Biochemist: The target is a DUF4333 domain-containing protein from Gordonia: MRARIAGGIAAAAVVFAGLTGCSVEASVGGKSVSKSELETKAKAALQPQVNVTFDEFRCQGGLELKTGKTQQCAIQFNNQWQIVNVTATDDDGKFNVKTVPGIVPQPEWAK

The starting design is an 88-residue minibinder: SNNVEIEIEVGDEVLRITPATFSESDLERFESMLIDYVREMGFLLGLYHLRQQFRKARKKAEKEGDEELARVFRNLIGTVETVIARFQ

Predicted complex (target, then binder):
Amino acid sequence: MRARIAGGIAAAAVVFAGLTGCSVEASVGGKSVSKSELETKAKAALQPQVNVTFDEFRCQGGLELKTGKTQQCAIQFNNQWQIVNVTATDDDGKFNVKTVPGIVPQPEWAK
Amino acid sequence: SNNVEIEIEVGDEVLRITPATFSESDLERFESMLIDYVREMGFLLGLYHLRQQFRKARKKAEKEGDEELARVFRNLIGTVETVIARFQ
């Protein structure tokens, strides 16, 4: 959830800011995305939103590009691990990349 | 900027800032909200995202000549950076 700013009575400038999971859309071609391509594309989509360099971006597997299919990934940053959920949002290669608040142990599949 | 209200939600807490009445107590409350949230949630990466949102807003205010609003965002960015440093 993001911050909401309601303008006053006239020509208001409204700024929203919030402490939520970072979410961004990405796109690829084809019917599915391999593990390594998902890691590359999801990382590339997410990293500019936070303007830091991740130490690792690992996914458990690839992603079928069919609406509602999901894959779990993880970031290593600041010596800690954080889950990233990836969800196909259409059948045409679009997917959402969203961080999950909280720090987790390194996933077994990220070793 | 006479009609701008900035609403910042952190967890279940909301801070509303009006540039014309912006004060040290606003920054103190904002810092406290961020610290409490990070302690409870362990979500440091969200602070970097929030910093980017404020950086964009500051740049926009500077480009439009709105120094009062730009000053608010400079102070908000400084507070976010203080909290980041505390938890790194």
């Amino acid at each position: 959830m993001r911050a909401r700013i309601a303008g006053g009575i006239a020509a208001a400038a409204v700024v929203f800011a919030g402490l939520t999971g970072c979410s961004v859309e990405a796109s690829v071609g084809g019917k599915s995305v391999s593990k390594s391509e998902l890691e590359t594309k999801a990382k590339a989509a997410l990293q500019p939103q936070v303007n830091v360099t991740f130490d690792e971006f690992r996914c458990q597997g690839g992603l079928e590009l069919k609406t509602g299919k999901t894959q779990q990934c993880a970031i290593q940053f600041n010596n800690q691990w954080q889950i990233v959920n990836v969800t196909a949002t259409d059948d045409d290669g679009k997917f959402n990349v969203k961080t999950v608040p909280g720090i987790v142990p390194q996933p077994e599949w990220a070793k | 900027s006479n009609n701008v209200e900035i609403e910042i939600e952190v967890g279940d807490e909301v801070l509303r800032i009006t540039p014309a009445t912006f004060s040290e107590s606003d920054l103190e409350r904002f810092e406290s909200m961020l610290i409490d949230y990070v302690r409870e949630m362990g979500f440091l990466l969200g602070l970097y995202h929030l910093r980017q949102q404020f950086r964009k807003a500051r740049k926009k205010a500077e480009k439009e000549g709105d120094e009062e609003l730009a000053r608010v965002f400079r102070n908000l960015i400084g507070t976010v950076e203080t909290v980041i440093a505390r938890f790194q």

How does it sit?

Structural biologist: Its second helix sets L45 and Y48 against a hydrophobic target patch of V50, V52, F54 and F77. Binder V10, Y37, F43 and L47 gather around L19 in a target loop. All structures and binding effects here are computed predictions, not measurements. Each candidate is built on and compared with the reference, the best design so far.

Biochemist: Does L47F/A57I strengthen, weaken or preserve binding?

Structural biologist: Weakens it, by this estimate. Binder L47 touches target L19, while A57 has no steady partner. The candidate cannot be placed reliably, so the cause is unclear.

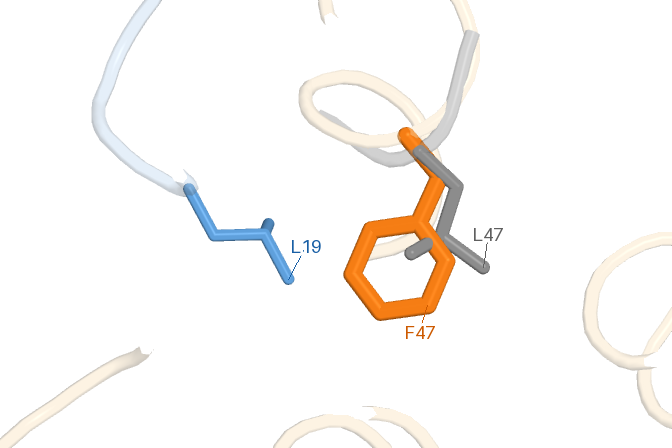
L47F overlaid on the reference pose near target L19, with the old side chain gray, the new orange and the target blue. Each close-up shows one of several predicted models, with close polar atoms joined by dashes; the text follows the consensus of the predictions, so the two can differ.

Biochemist: Would H49R/L50M make it a poorer binder?

Structural biologist: No, it is predicted to be about as good. R49 trades target Q49 for a hydrogen bond to the G21 backbone, and M50 leaves target A17 and G18 for M1. New backbone pairing elsewhere brings no net gain.

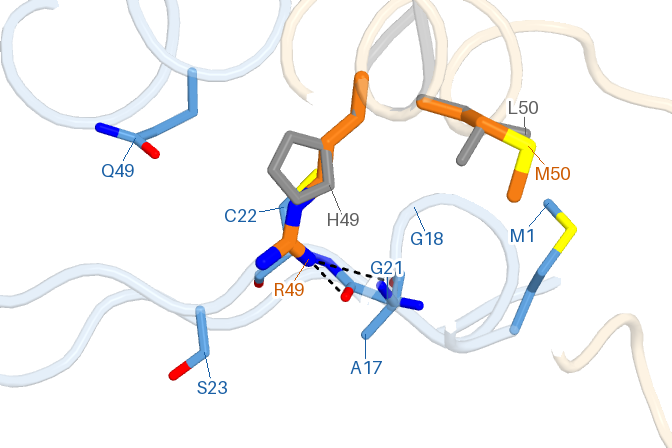
H49R/L50M with target M1, A17, G21, C22 and Q49.

Biochemist: Would F43S/H49M bind weaker or stronger?

Structural biologist: Probably neither, as modelled. S43 replaces broad aromatic packing with a hydrogen bond to target Q82, while M49 reaches target G18, G21 and V50. Gains and losses may cancel.

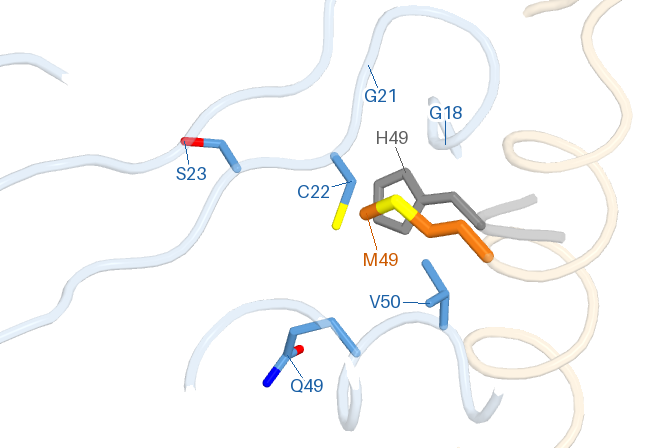
H49M with target G18, G21, C22 and V50.

Biochemist: What happens with Y37L/G42L?

Structural biologist: Predicted binding deteriorates. In the reference, Y37 rests on target L19 and G42 grazes target I103. The candidate has no dependable pose, and neither substitution can be blamed alone.

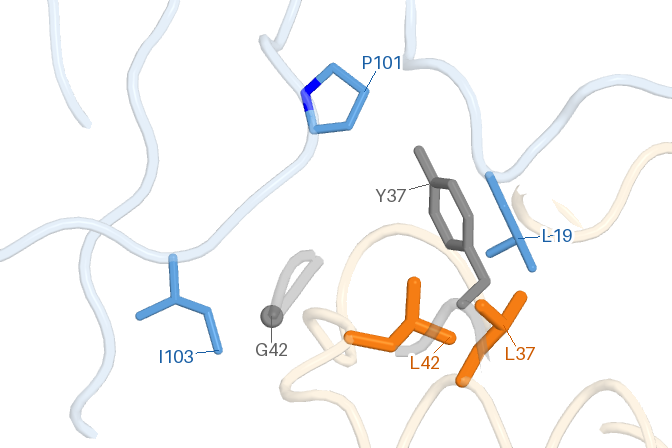
Y37L/G42L with target L19, P101 and I103.

Biochemist: Your verdict on I8N/Q53W: tighter, looser or the same?

Structural biologist: The same, computationally. Binder position 8 stays marginal, while W53 spreads over target A3, R4, I5, V15 and A17 as the pose shifts. More contact need not mean a better interface.

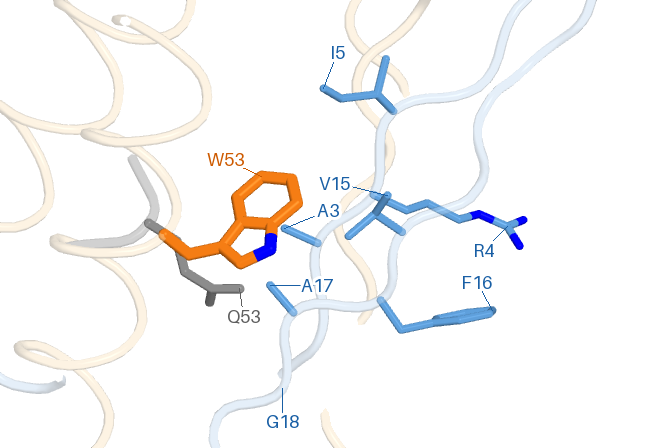
Q53W with target A3, R4, I5, V15 and A17.

Biochemist: What is your best estimate for E5V/H49Y?

Structural biologist: It strengthens predicted binding and becomes the reference. Where E5 only brushed the target, V5 forms backbone hydrogen bonds with target A12 and V14, perhaps because valine favors an extended chain. The larger Y49 ring keeps target C22 and Q49 and adds G18 and V50. Either substitution could be responsible.

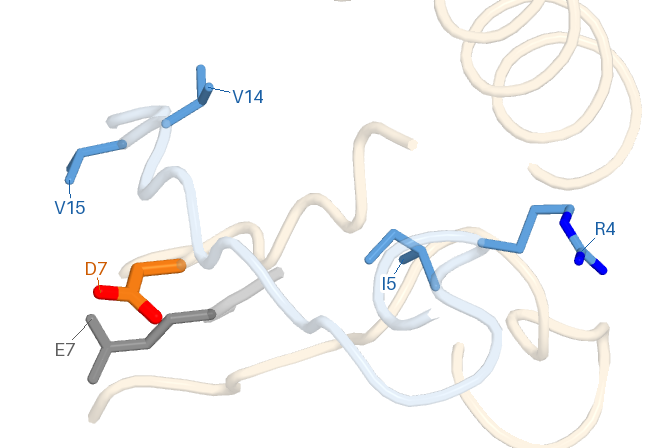
E7D with target R4, I5, V14 and V15.

Biochemist: And what of E7D/L34N, which comes just before that candidate and is built on the starting design?

Structural biologist: It is a poorer binder than the start, as modelled, and is dropped. There, E7 only skims target V15 and A17, and L34 skims target L19. No reliable pose emerges, and such light contacts leave the loss unexplained. E5V/H49Y is the pair carried forward.

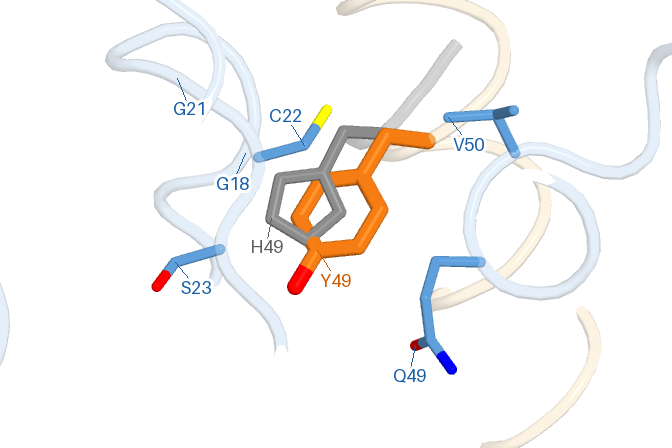
H49Y with target G18, C22, Q49 and V50.

Biochemist: Would E7W/Y49N bind weaker than the new reference, or stronger?

Structural biologist: Weaker, the prediction suggests. In this reference, E7 forms a salt bridge with target R4, which tryptophan cannot, and W7 pairs with the target backbone in a shifted register. The smaller N49 loses target G18 and Q49, and binder Y48 and Q52 slip off target V50.

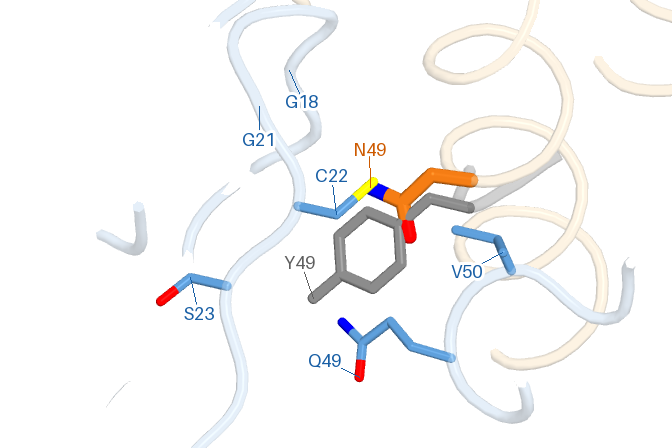
Y49N with target G18, C22, Q49 and V50.

Biochemist: What happens when the binder carries Y37F?

Structural biologist: Binding is expected to deteriorate. The ring still lies against target L19, but the hydrogen bond to that residue's backbone disappears. Since only the hydroxyl is removed, that bond probably matters.

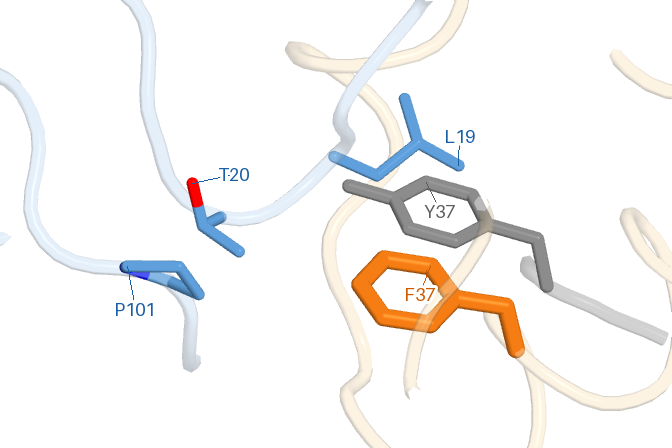
Y37F with target L19, T20 and P101.

Biochemist: Is G46Y tighter, looser or the same?

Structural biologist: Looser, as computed. Y46 gains a hydrogen bond to the target G18 backbone and touches target G21, but binder Y48 loses target V50. Bulk in place of glycine may disturb how the second helix sits.

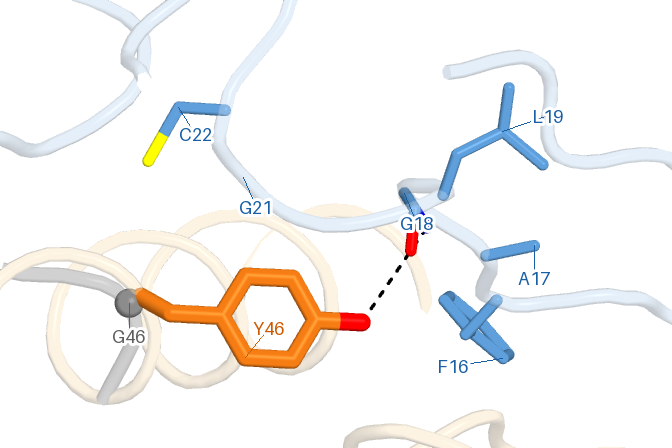
G46Y with target G18, L19 and G21.

Biochemist: Does Y37V/L45V strengthen, weaken or preserve binding?

Structural biologist: Weakens it greatly, by this estimate, leaving no trustworthy pose. Valine cannot reproduce the hydrogen bond from Y37 to target L19, and at binder position 45 it may be too short to reach target V50, F54 and F77.

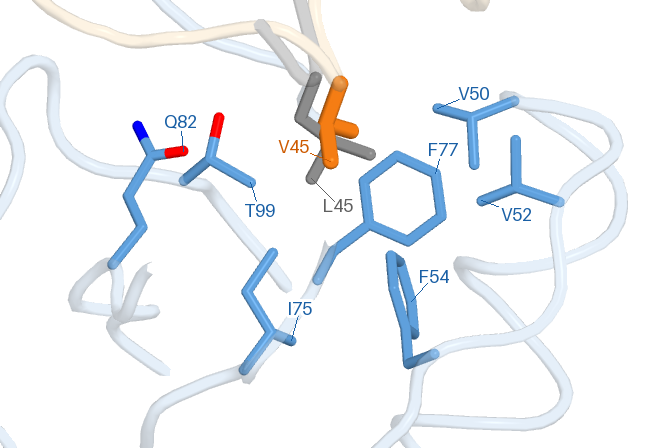
L45V with target V50, F54 and F77.

Biochemist: Suppose N3W/Y48I were present. Would the binder be poorer?

Structural biologist: Yes, far poorer in the prediction. In the reference, N3 pairs backbones with target A12, and Y48 covers target V50, V52 and F77. Losing that aromatic cover is a plausible cause, but the candidate's placement is too uncertain to tell.

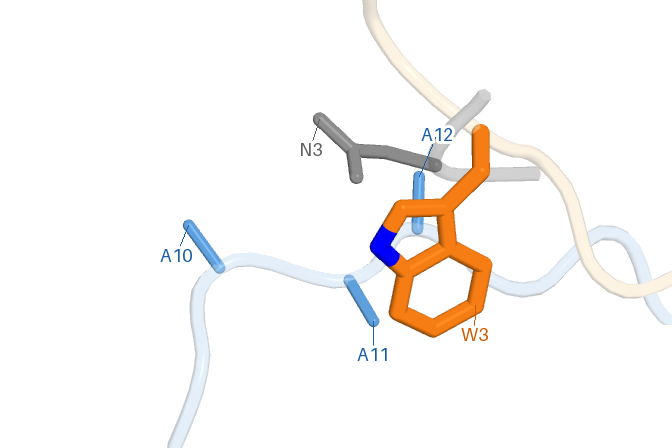
N3W overlaid on the reference pose near target A10, A11 and A12.

Biochemist: Would F43D bind weaker or stronger?

Structural biologist: Stronger, as modelled, so it joins the reference. In its loop, D43 keeps target P101 but gives up packing against target G21 and Q82. Binder N3 gains target A10, while Y49 loses target V50. These contacts do not readily explain the improvement.

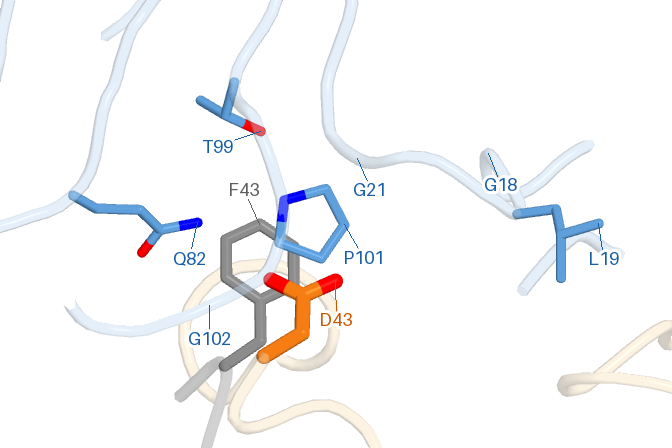
F43D with target G21, Q82 and P101.

Biochemist: What happens with G42M/V72A?

Structural biologist: Predicted binding improves, and both substitutions are carried forward. M42 lays a flexible hydrophobic side chain on target I103, which glycine hardly reached, and Y49 regains target V50. Binder position 72 has no steady target contact either way, so M42 is the likelier contributor, though it is not tested alone.

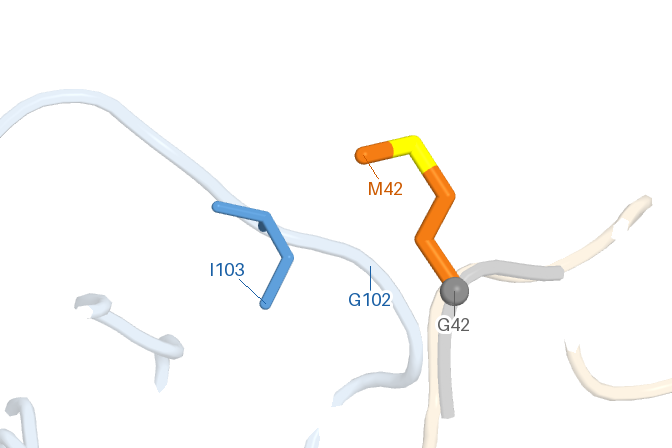
G42M with target G102 and I103.

Biochemist: Your verdict on M41H?

Structural biologist: The same predicted binding, so M41 stays. Histidine loses the packing against target P101 but keeps the backbone hydrogen bond with target G102, which may be the more important contact.

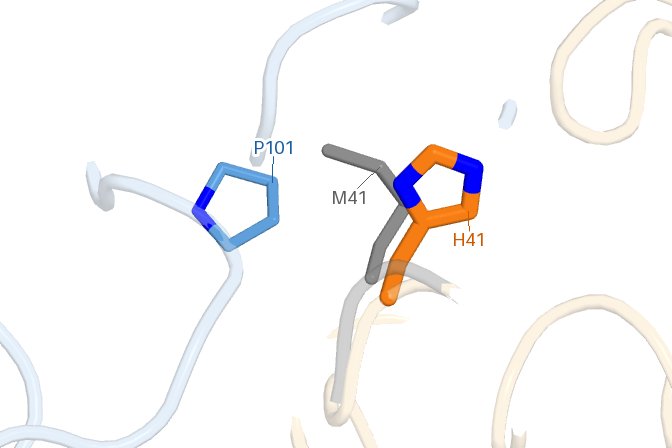
M41H with target P101.

Biochemist: What is your estimate for V4W/G11K?

Structural biologist: It preserves computed binding, and the reference stands. Both positions remain peripheral: W4 just brushes target A12, and K11 exchanges a glancing contact with target L19 for one with M1.

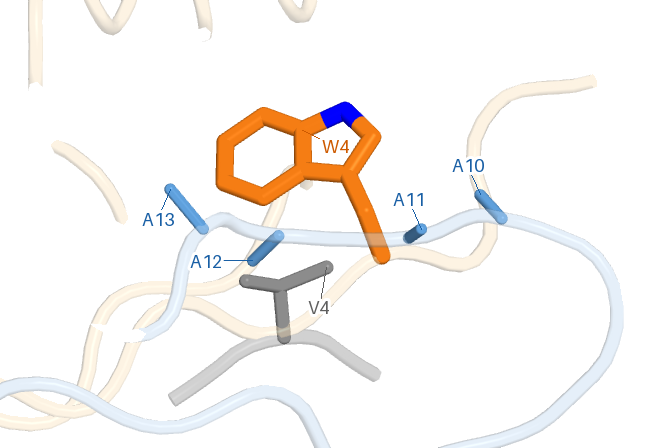
V4W with target A10, A11, A12 and A13.

Biochemist: Would L45W/Y49I make it a poorer binder?

Structural biologist: Yes, a far poorer one by prediction, with no settled pose. Tryptophan may crowd the place where L45 meets target V50, F54 and F77, and isoleucine may not span target C22, Q49 and V50 as Y49 does. Their effects cannot be separated.

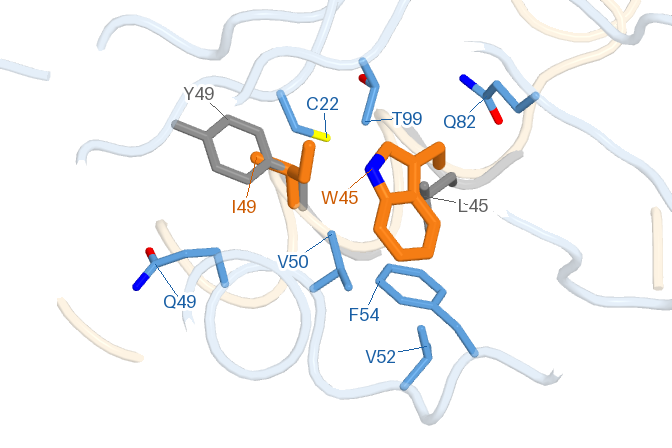
L45W/Y49I overlaid on the reference pose near target C22, Q49, V50 and F54.

Biochemist: Which design is best overall?

Structural biologist: The one carrying E5V/G42M/F43D/H49Y/V72A, predicted to bind far better than the start, with a confidently modelled interface: SNNVVIEIEVGDEVLRITPATFSESDLERFESMLIDYVREMMDLLGLYYLRQQFRKARKKAEKEGDEELARAFRNLIGTVETVIARFQ

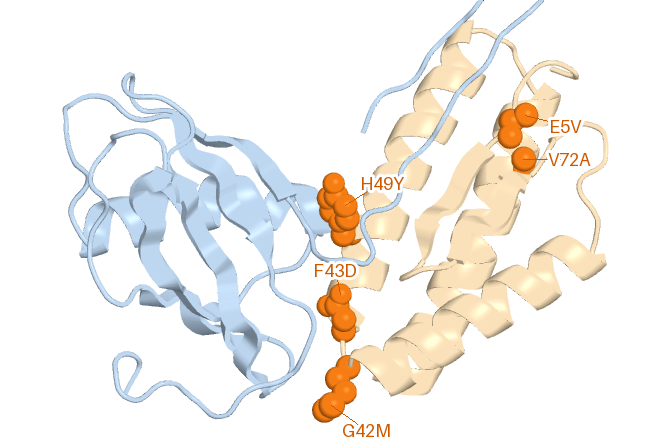
The final complex, with the target pale blue, the binder pale orange and side chains that differ from the start as orange spheres.

Biochemist: So what does this target want from a binder?

Structural biologist: The predictions favor a helix presenting a medium-sized aliphatic L45 and aromatic Y48 and Y49 to the patch around target V50, with binder Q52 and K56 engaging target Q49. They favor tyrosine at binder position 37, where ring and hydroxyl both hold target L19.

Near target P101, G102 and I103, they favor a backbone hydrogen bond from binder position 41, methionine at 42, and aspartate over phenylalanine at 43. In the final model, D43 also hydrogen-bonds to target Q82. Valine at binder position 5 may help, though its backbone pairing is not among the final design's main contacts.

The clearest things to avoid in the binder are removing the Y37 hydroxyl and putting a bulky ring at G46. Resizing L45, or replacing Y48 or Y49 with isoleucine, or Y49 with asparagine, also looks unfavorable, although that evidence comes from paired substitutions.